# Substitutions in a nanobody against a bacterial nitrogenase-associated protein

The target, a nitrogenase-associated protein: MANVIFYEKPGCINNTKQKALLLEAGHQVDARSLLTTPWTPETLRPFFGCLPVAQWFNPTAPRVKSGEILPSELDEETALALMIAEPILIRRPLIQVDDIFKVGFDRENIKMWIGLNSAETTSQDLETCPRTM

The starting nanobody: EVQLVESGGGLVQPGGSLTLSCAASGFTSDKDFSAWYRQAPGKKRELVAAITNYGNTGLMDSVKGRFTISRDNAKNSVYLQMNSLRAEDTAVYYCARLRLGGRNKASWGQGTLVTVSS

In silico complex, binder last:
């Protein structure tokens, strides 16, 4: 059981599913808006760990999709400054437990880190998965 | 190459105001974005404010409500309006032009000193 700080885009369906998985596993979730958090390079950088800069970016952000921003060509300092000016560019979710910081929601990595319910997630997938159509 | 020249630094009393300017010359792009950084003695350089090429701004929490960043594309210039200055704002201020797409190295000015002291 962990106290999870979860930085999300409010109203995002995937972020809502991810919070539900954490709650079902017995964690406490402190959900915060990624878009309105007063980020600094120092507070944002730890979430990205050893990932290459290209993997720090939200691939669905309009300026990334259009090719106006090419994450693979940015250095770290430029990427952080840009994200502070335009937080929608930040890959979601950002997750903090104690002094450990991660980006993205990989179920196996989260399970090994803090634990998730290994039981079936069928109700969540069936209710929201477009593939069953 | 882009050349950046900062100006407007100086000595000012606490509570005072300064406007820093960053003029760009040489090859520029309307897709670049700009930022102000500062470095106090004995500290590493820190971001102060950034402005995208379409006008979105980010300011560090320590300067929100006191500093404003703006740009004038016709003059190839970026400005940092600093109000309600405090001793902790004393630093060398650097302008950076940060390229979107293509080569991603920032261009830096040589800095302008701001000293806030009585």
């Amino acid at each position: 059981m962990a106290n999870v700080i979860f930085y999300e885009k409010p109203g995002c369906i995937n972020n809502t599913k991810q919070k539900a998985l954490l709650l079902e596993a017995g964690h406490q979730v402190d959900a915060r808006s990624l878009l309105t958090t007063p980020w600094t390079p120092e507070t944002l950088r730890p979430f990205f760990g050893c990932l290459p800069v290209a993997q720090w970016f939200n691939p669905t952000a309009p300026r990334v999709k259009s090719g106006e921003i090419l994450p693979s060509e940015l250095d770290e300092e430029t990427a952080l400054a840009l994200m502070i000016a335009e937080p929608i560019l930040i890959r979601r979710p950002l997750i903090q437990v104690d002094d450990i910081f991660k980006v993205g929601f990989d179920r196996e990595n989260i399970k090994m880190w803090i634990g998730l319910n290994s039981a079936e997630t069928t109700s969540q997938d069936l209710e929201t998965c477009p593939r069953t159509m | 190459e882009v050349q950046l020249v900062e100006s407007g630094g100086g000595l000012v009393q606490p509570g005072g105001s300064l406007t820093l300017s960053c003029a760009a010359s040489g090859f520029t792009s309307d897709k670049d974005f700009s930022a102000w950084y500062r470095q106090a003695p004995g500290k590493k350089r820190e971001l102060v404010a950034a402005i995208t090429n379409y006008g979105n701004t980010g300011l560090m929490d320590s300067v929100k409500g006191r500093f404003t960043i703006s740009r004038d594309n016709a003059k190839n210039s970026v400005y940092l309006q600093m109000n309600s200055l405090r001793a902790e704002d004393t630093a060398v201020y650097y302008c950076a032009r940060l390229r979107l797409g293509g080569r991603n190295k920032a261009s830096w000015g040589q800095g302008t000193l701001v000293t806030v002291s009585s």

The site combines helical and loop residues. Target Ala81, Leu82, Ile84 and Ala85 form a hydrophobic helix surface, with Glu77 and Thr78 earlier on that helix. Target Arg63, Glu86 and the stretches 38–41 and 68–74 lie around it.

The nanobody's CDR1 covers target Ala81 and Leu82, CDR2 reaches Arg63 and Glu86, and CDR3 meets Glu73, Leu74, Thr78 and Leu82. The framework also contributes, including a salt bridge from binder Arg45 to target Glu77. Numbering is sequential along each chain.

All structures and effects described here are a model's predictions, plausible but untested by experiment.

## 1. Phenylalanine 33 to leucine

In summary, this substitution is a predicted improvement. In CDR1, leucine rests against target Ala81 and Leu82 just as the ring does, although binder Asn53 loses its hydrogen bond to target Arg63. A smaller aliphatic group may fit this helix surface more comfortably. The variant becomes the incumbent, the best design so far and the base for further substitutions.

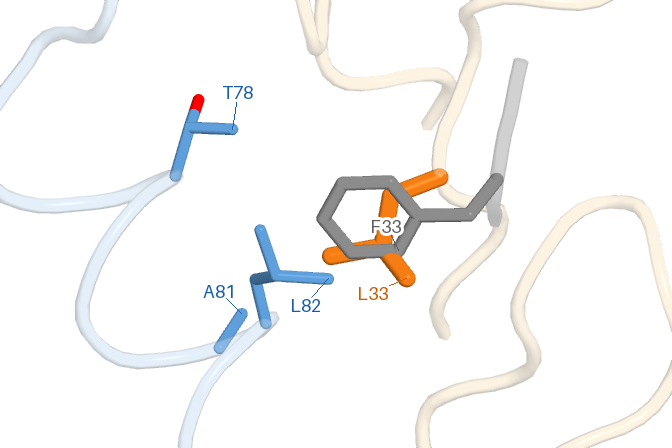
Phenylalanine 33 (gray) to leucine (orange), with target Thr78, Ala81 and Leu82 in blue. Here and below, any dashes link polar atoms that lie close in one sampled model; the text goes by what most predictions agree on, which may be fewer bonds.

## 2. Leucine 98 to isoleucine

This variant shows sharply reduced predicted binding. Binder Leu98, in CDR3, lies against target Thr78, but with isoleucine the nanobody cannot be placed reliably on the target. The two side chains are the same size, so shape is the likely problem: isoleucine branches next to the backbone, where room may be scarce. Leucine stays.

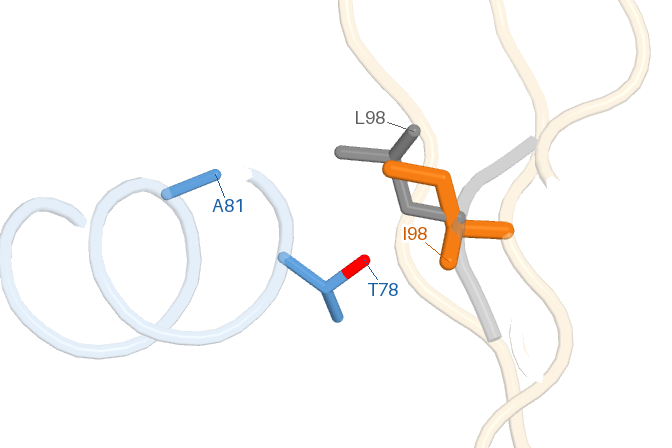
Leucine 98 to isoleucine, beside target Thr78 and Ala81.

## 3. Glycine 101 to alanine

For this variant, we'd expect binding on par with the incumbent's. The CDR3 glycine only grazes target Glu73 and Leu74, whereas alanine meets target Leu70. Binder Asn53 regains its bond to target Arg63, but binder Met60 leaves target Ile84. The changes may offset each other, and glycine stays.

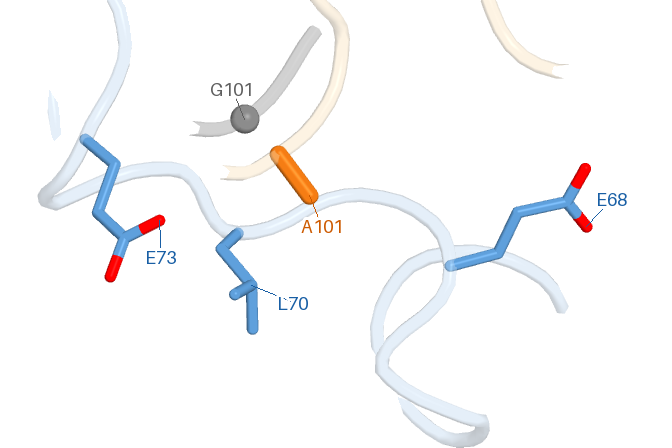
Glycine 101 to alanine, near target Glu68, Leu70 and Glu73.

## 4. Leucine 100 to methionine

What this substitution does to predicted binding is improve it. The CDR3 leucine contacts target Leu82; methionine keeps that contact and also reaches target Ile69. Its longer, flexible chain seems suited to spanning these hydrophobic residues, apparently outweighing the loss of a hydrogen bond from the backbone of binder Gly102 to target Glu73. This variant is the new incumbent.

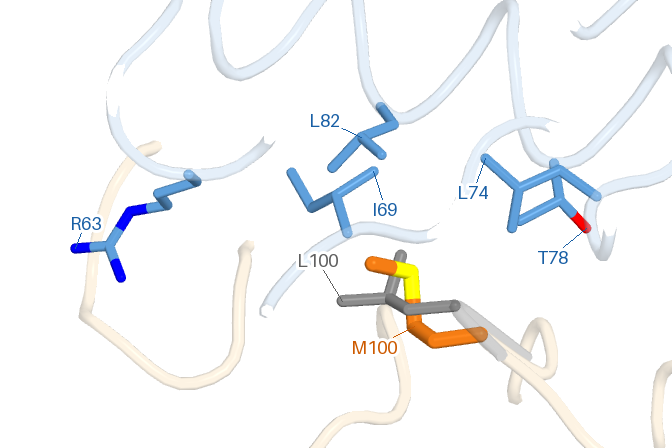
Leucine 100 to methionine, among target Arg63, Ile69, Leu74, Thr78 and Leu82.

## 5. Lysine 31 to methionine

The prediction places this variant far below the incumbent. Binder Lys31, in CDR1, has no persistent target contact, yet methionine leaves the complex without a dependable arrangement. The contacts don't explain this, though removing a positive charge near target Glu68 could matter. Lysine is retained.

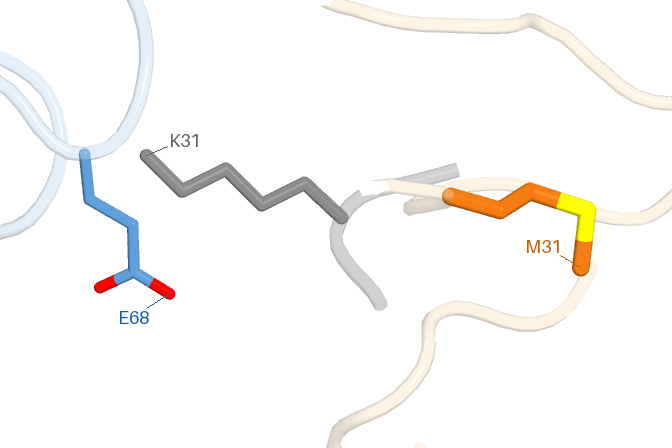
Lysine 31 to methionine, overlaid on the incumbent's pose near target Glu68.

## 6. Tyrosine 54 to aspartate

In short, this is a large predicted setback. The CDR2 tyrosine lies against target Arg63 and Glu86 and hydrogen bonds to both. With aspartate, no convincing binding mode emerges. Its short side chain may hold a negative charge too near Glu86 without pairing well with Arg63. The incumbent stands.

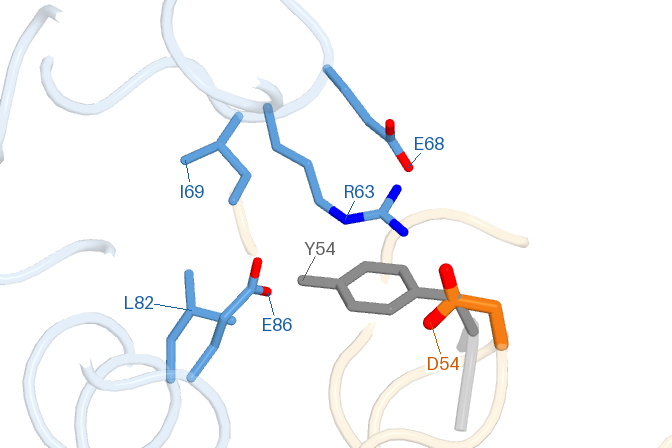
Tyrosine 54 to aspartate, overlaid on the incumbent's pose by target Arg63, Glu68 and Glu86.

## 7. Alanine 50 to arginine

The arginine variant shows much weaker modelled binding. Binder Ala50, in CDR2, just brushes target Ala81 and Ala85, and the variant has no reliable docked position. A long, charged side chain probably cannot fit against this hydrophobic helix face, so alanine is kept.

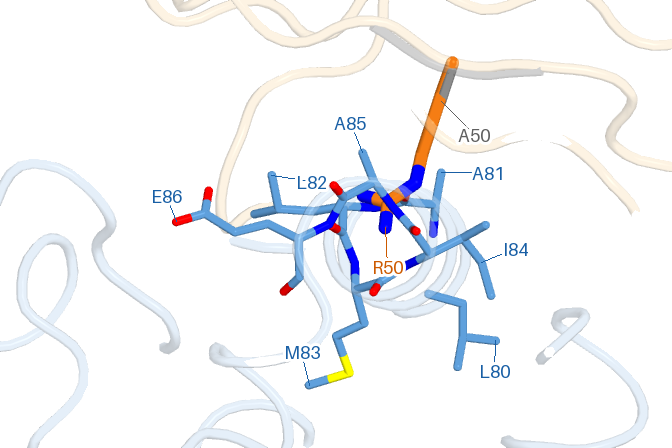
Alanine 50 to arginine, superimposed on the incumbent's pose against target residues Leu80 through Glu86.

## 8. Leucine 98 to serine

Here we'd expect binding to be far stronger than the incumbent's. Serine keeps leucine's contact with target Thr78 and adds a hydrogen bond to it. Elsewhere, binder Lys31 now meets target Glu68, binder Ala50 settles against target Ala81, and binder Met100 forms a backbone-to-backbone hydrogen bond with target Leu70. Binder Tyr54 gives up its hydrogen bond to target Arg63.

A small hydroxyl-bearing residue is a natural partner for threonine, and shedding bulk may let the surrounding loops seat more closely. The serine variant takes over as incumbent.

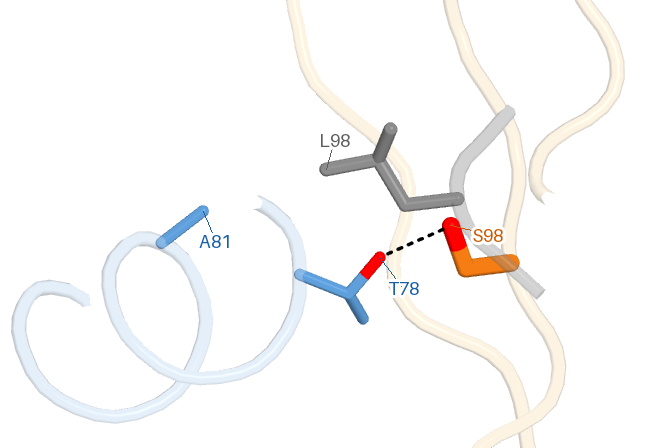
Leucine 98 to serine, beside target Thr78 and Ala81.

## 9. Aspartate 32 to threonine

This substitution does essentially nothing to predicted binding. Neither side chain at this CDR1 position engages the target consistently, which may be why it matters so little. Binder Asn56 picks up a contact with target Glu86, while binder Ala50 loses its contact with target Ala81. Aspartate stays.

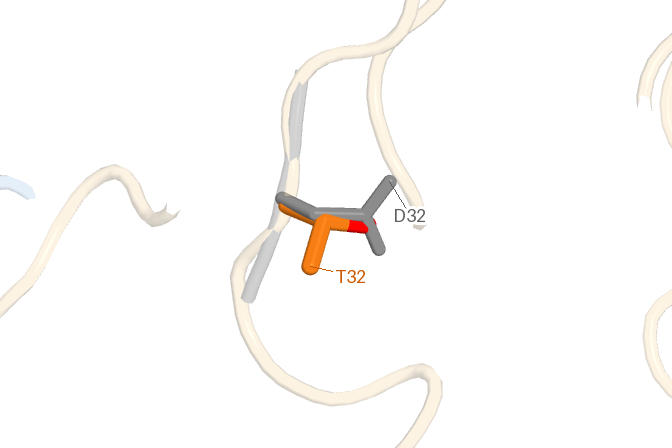
Aspartate 32 to threonine, with no target residue close enough to draw.

## 10. Alanine 50 to tyrosine

Modelling puts this variant far below the incumbent. Alanine now sits directly against target Ala81, and with tyrosine the nanobody finds no well-defined placement. Since an uncharged ring fares badly as arginine does, size looks like the shared problem. The substitution is dropped.

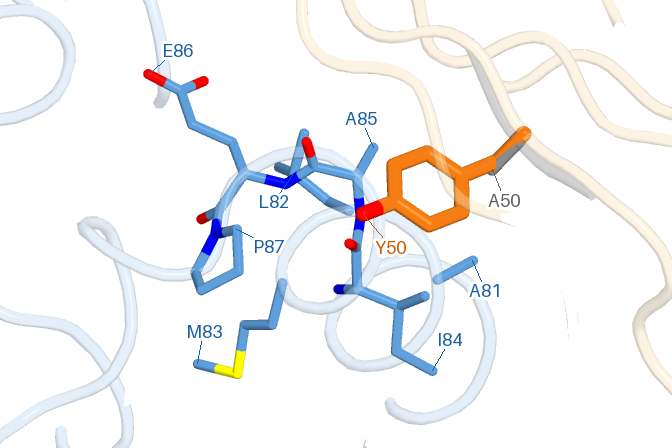
Alanine 50 to tyrosine, overlaid on the incumbent's pose against target residues Ala81 through Pro87.

## 11. Methionine 100 to lysine

The computed verdict is a major setback. Methionine contacts target Ile69 and Leu82 while its backbone bonds to target Leu70; the lysine variant yields no trustworthy complex. Lysine is similarly long and flexible, but would presumably bury a charge between hydrophobic side chains. Methionine remains.

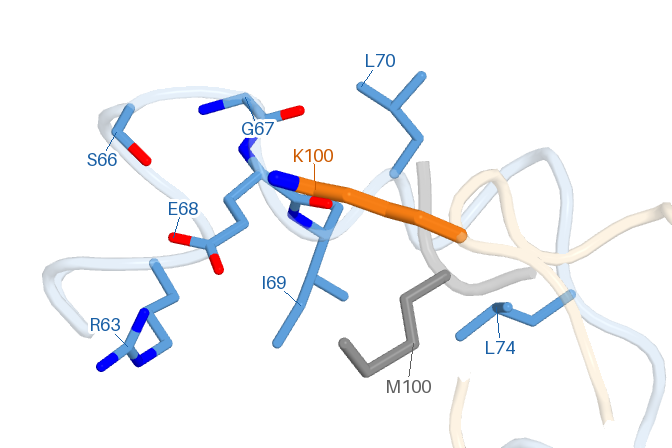
Methionine 100 to lysine, superimposed on the incumbent's pose near target Arg63, Ile69, Leu70 and Leu74.

## 12. Alanine 50 to lysine

This variant shows greatly reduced predicted binding. Where alanine touches target Ala81, lysine leaves the binding geometry unresolved. Like arginine and tyrosine, it probably needs more room than the target helix allows, however flexible it is. The incumbent keeps alanine.

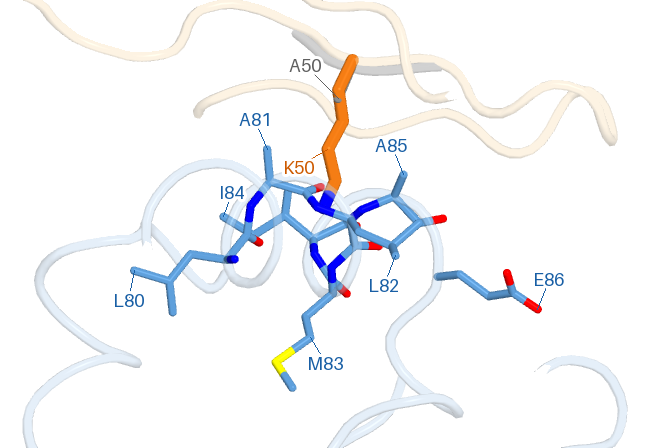
Alanine 50 to lysine, overlaid on the incumbent's pose against target residues Leu80 through Glu86.

## 13. Tyrosine 54 to leucine

With leucine, we'd expect binding to roughly match the incumbent's. It keeps tyrosine's packing against target Arg63 but loses both the contact and the hydrogen bond with target Glu86. Binder Asn53 gains a hydrogen bond to Arg63, which may compensate. The aromatic ring appears dispensable, but tyrosine is carried forward.

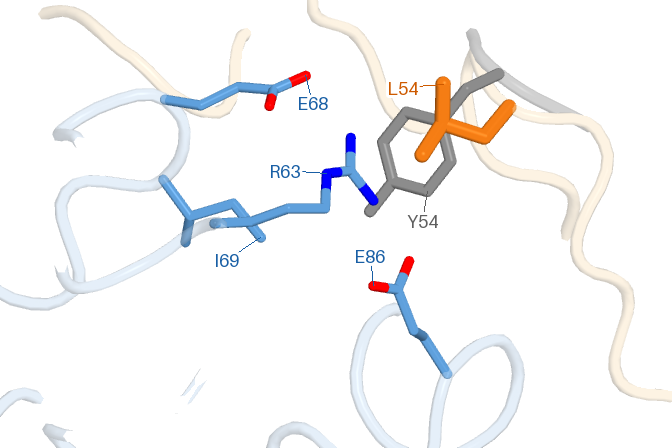
Tyrosine 54 to leucine, with target Arg63, Glu68, Ile69 and Glu86.

## 14. Threonine 52 to histidine

The effect on predicted binding is a steep reduction. Binder Thr52, in CDR2, makes only glancing contact with target Leu82 and Ala85, and histidine gives no credible bound arrangement. As at binder position 50, light contact may indicate a narrow gap, too tight for a ring. Threonine stays.

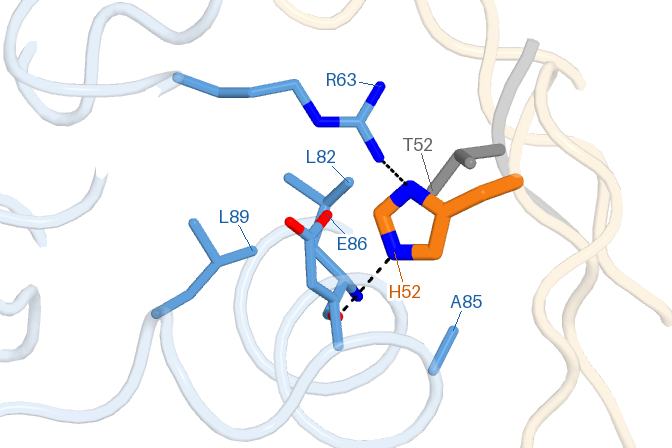
Threonine 52 to histidine, near target Arg63, Leu82, Ala85, Glu86 and Leu89.

## 15. Tyrosine 54 to proline

The prediction ranks this variant below the incumbent. Proline still touches target Arg63 but loses tyrosine's interactions with target Glu86. Binder Thr52 and Asn56 both gain hydrogen bonds to Glu86, and Thr52 also rests against it, so the contacts alone don't explain the decline. Proline's constrained backbone may strain CDR2. It is not adopted.

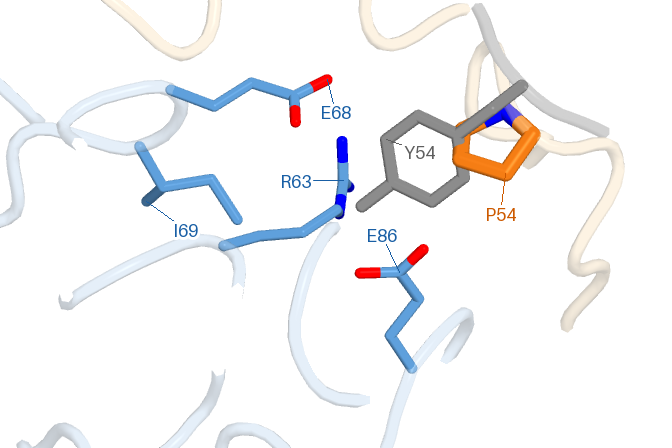
Tyrosine 54 to proline, with target Arg63, Glu68, Ile69 and Glu86.

## 16. Tyrosine 54 to glutamate

Overall, this is predicted to be a neutral change. Glutamate lies along target Arg63 and forms a salt bridge with it, but gives up tyrosine's hold on target Glu86 and approaches the like charge of target Glu68. Binder Asn56 gains a contact with Glu86. Glutamate's extra reach may explain why it is tolerated where aspartate is not. The incumbent is unchanged.

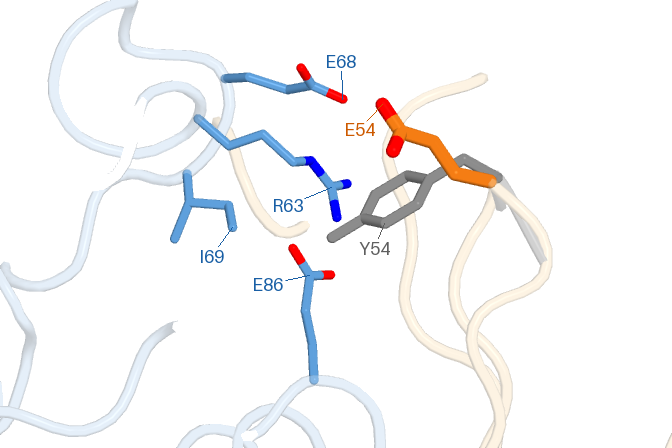
Tyrosine 54 to glutamate, near target Arg63, Glu68, Ile69 and Glu86.

## 17. Tyrosine 54 to arginine

This variant shows about the same predicted binding as the incumbent. Arginine loses tyrosine's interactions with target Glu86 and forms a salt bridge with target Glu68, while lying against the like-charged target Arg63. Binder Asn53 gains hydrogen bonds to Arg63 and Glu68, and binder Asn56 meets Glu86. With both charges present on this part of the target, attraction and repulsion may roughly cancel. Tyrosine stays.

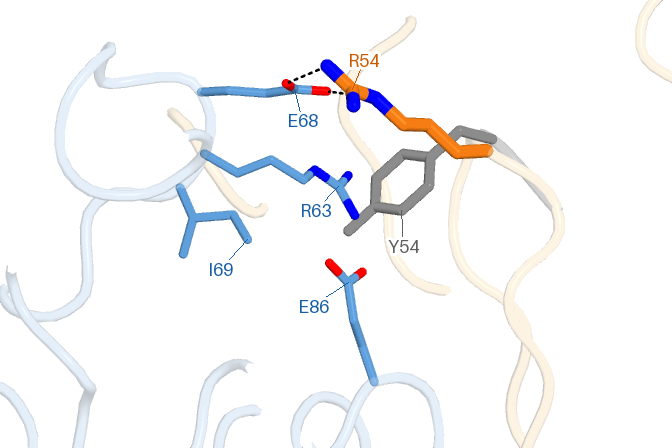
Tyrosine 54 to arginine, near target Arg63, Glu68, Ile69 and Glu86.

## What this target wants from a binder

The best design overall: EVQLVESGGGLVQPGGSLTLSCAASGFTSDKDLSAWYRQAPGKKRELVAAITNYGNTGLMDSVKGRFTISRDNAKNSVYLQMNSLRAEDTAVYYCARSRMGGRNKASWGQGTLVTVSS

It carries phenylalanine 33 to leucine, leucine 98 to serine and leucine 100 to methionine. Its interface is modelled with confidence, and its predicted binding is far better than the starting nanobody's.

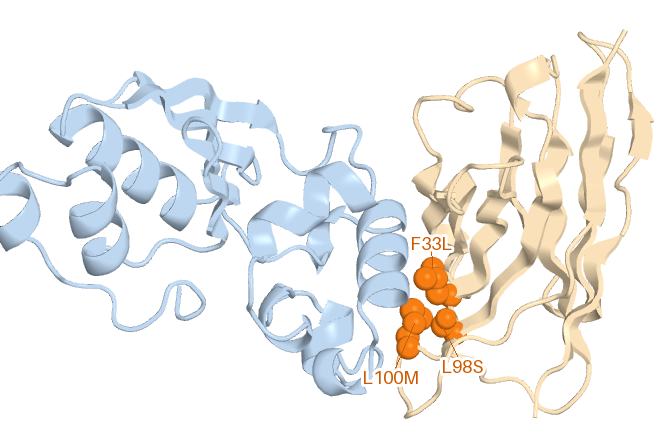
The final complex, with the target in pale blue, the binder in pale orange and the substituted side chains as orange spheres.

The predictions favor a close fit against the target's hydrophobic helix. That means leucine at binder position 33 over target Ala81 and Leu82, a small hydrogen-bonding serine at 98 beside target Thr78, and a flexible, nonpolar methionine at 100 spanning target Ile69 and Leu82. Binder position 54 is more permissive, with tyrosine, leucine, glutamate and arginine all lying against target Arg63 and faring similarly.

The framework supplies further contacts, although no variant tests them. Binder Tyr37, Arg45 and Trp108 surround target Glu77, while binder Leu47, Met60 and Asp61 cover target Pro38, Thr40, Pro41, Ala81 and Ile84.

On the binder, the predictions also favor keeping Ala50 and Thr52 small and retaining Lys31. They argue against bulk at 50 or 52, isoleucine at 98, lysine at 100, and aspartate or proline at 54.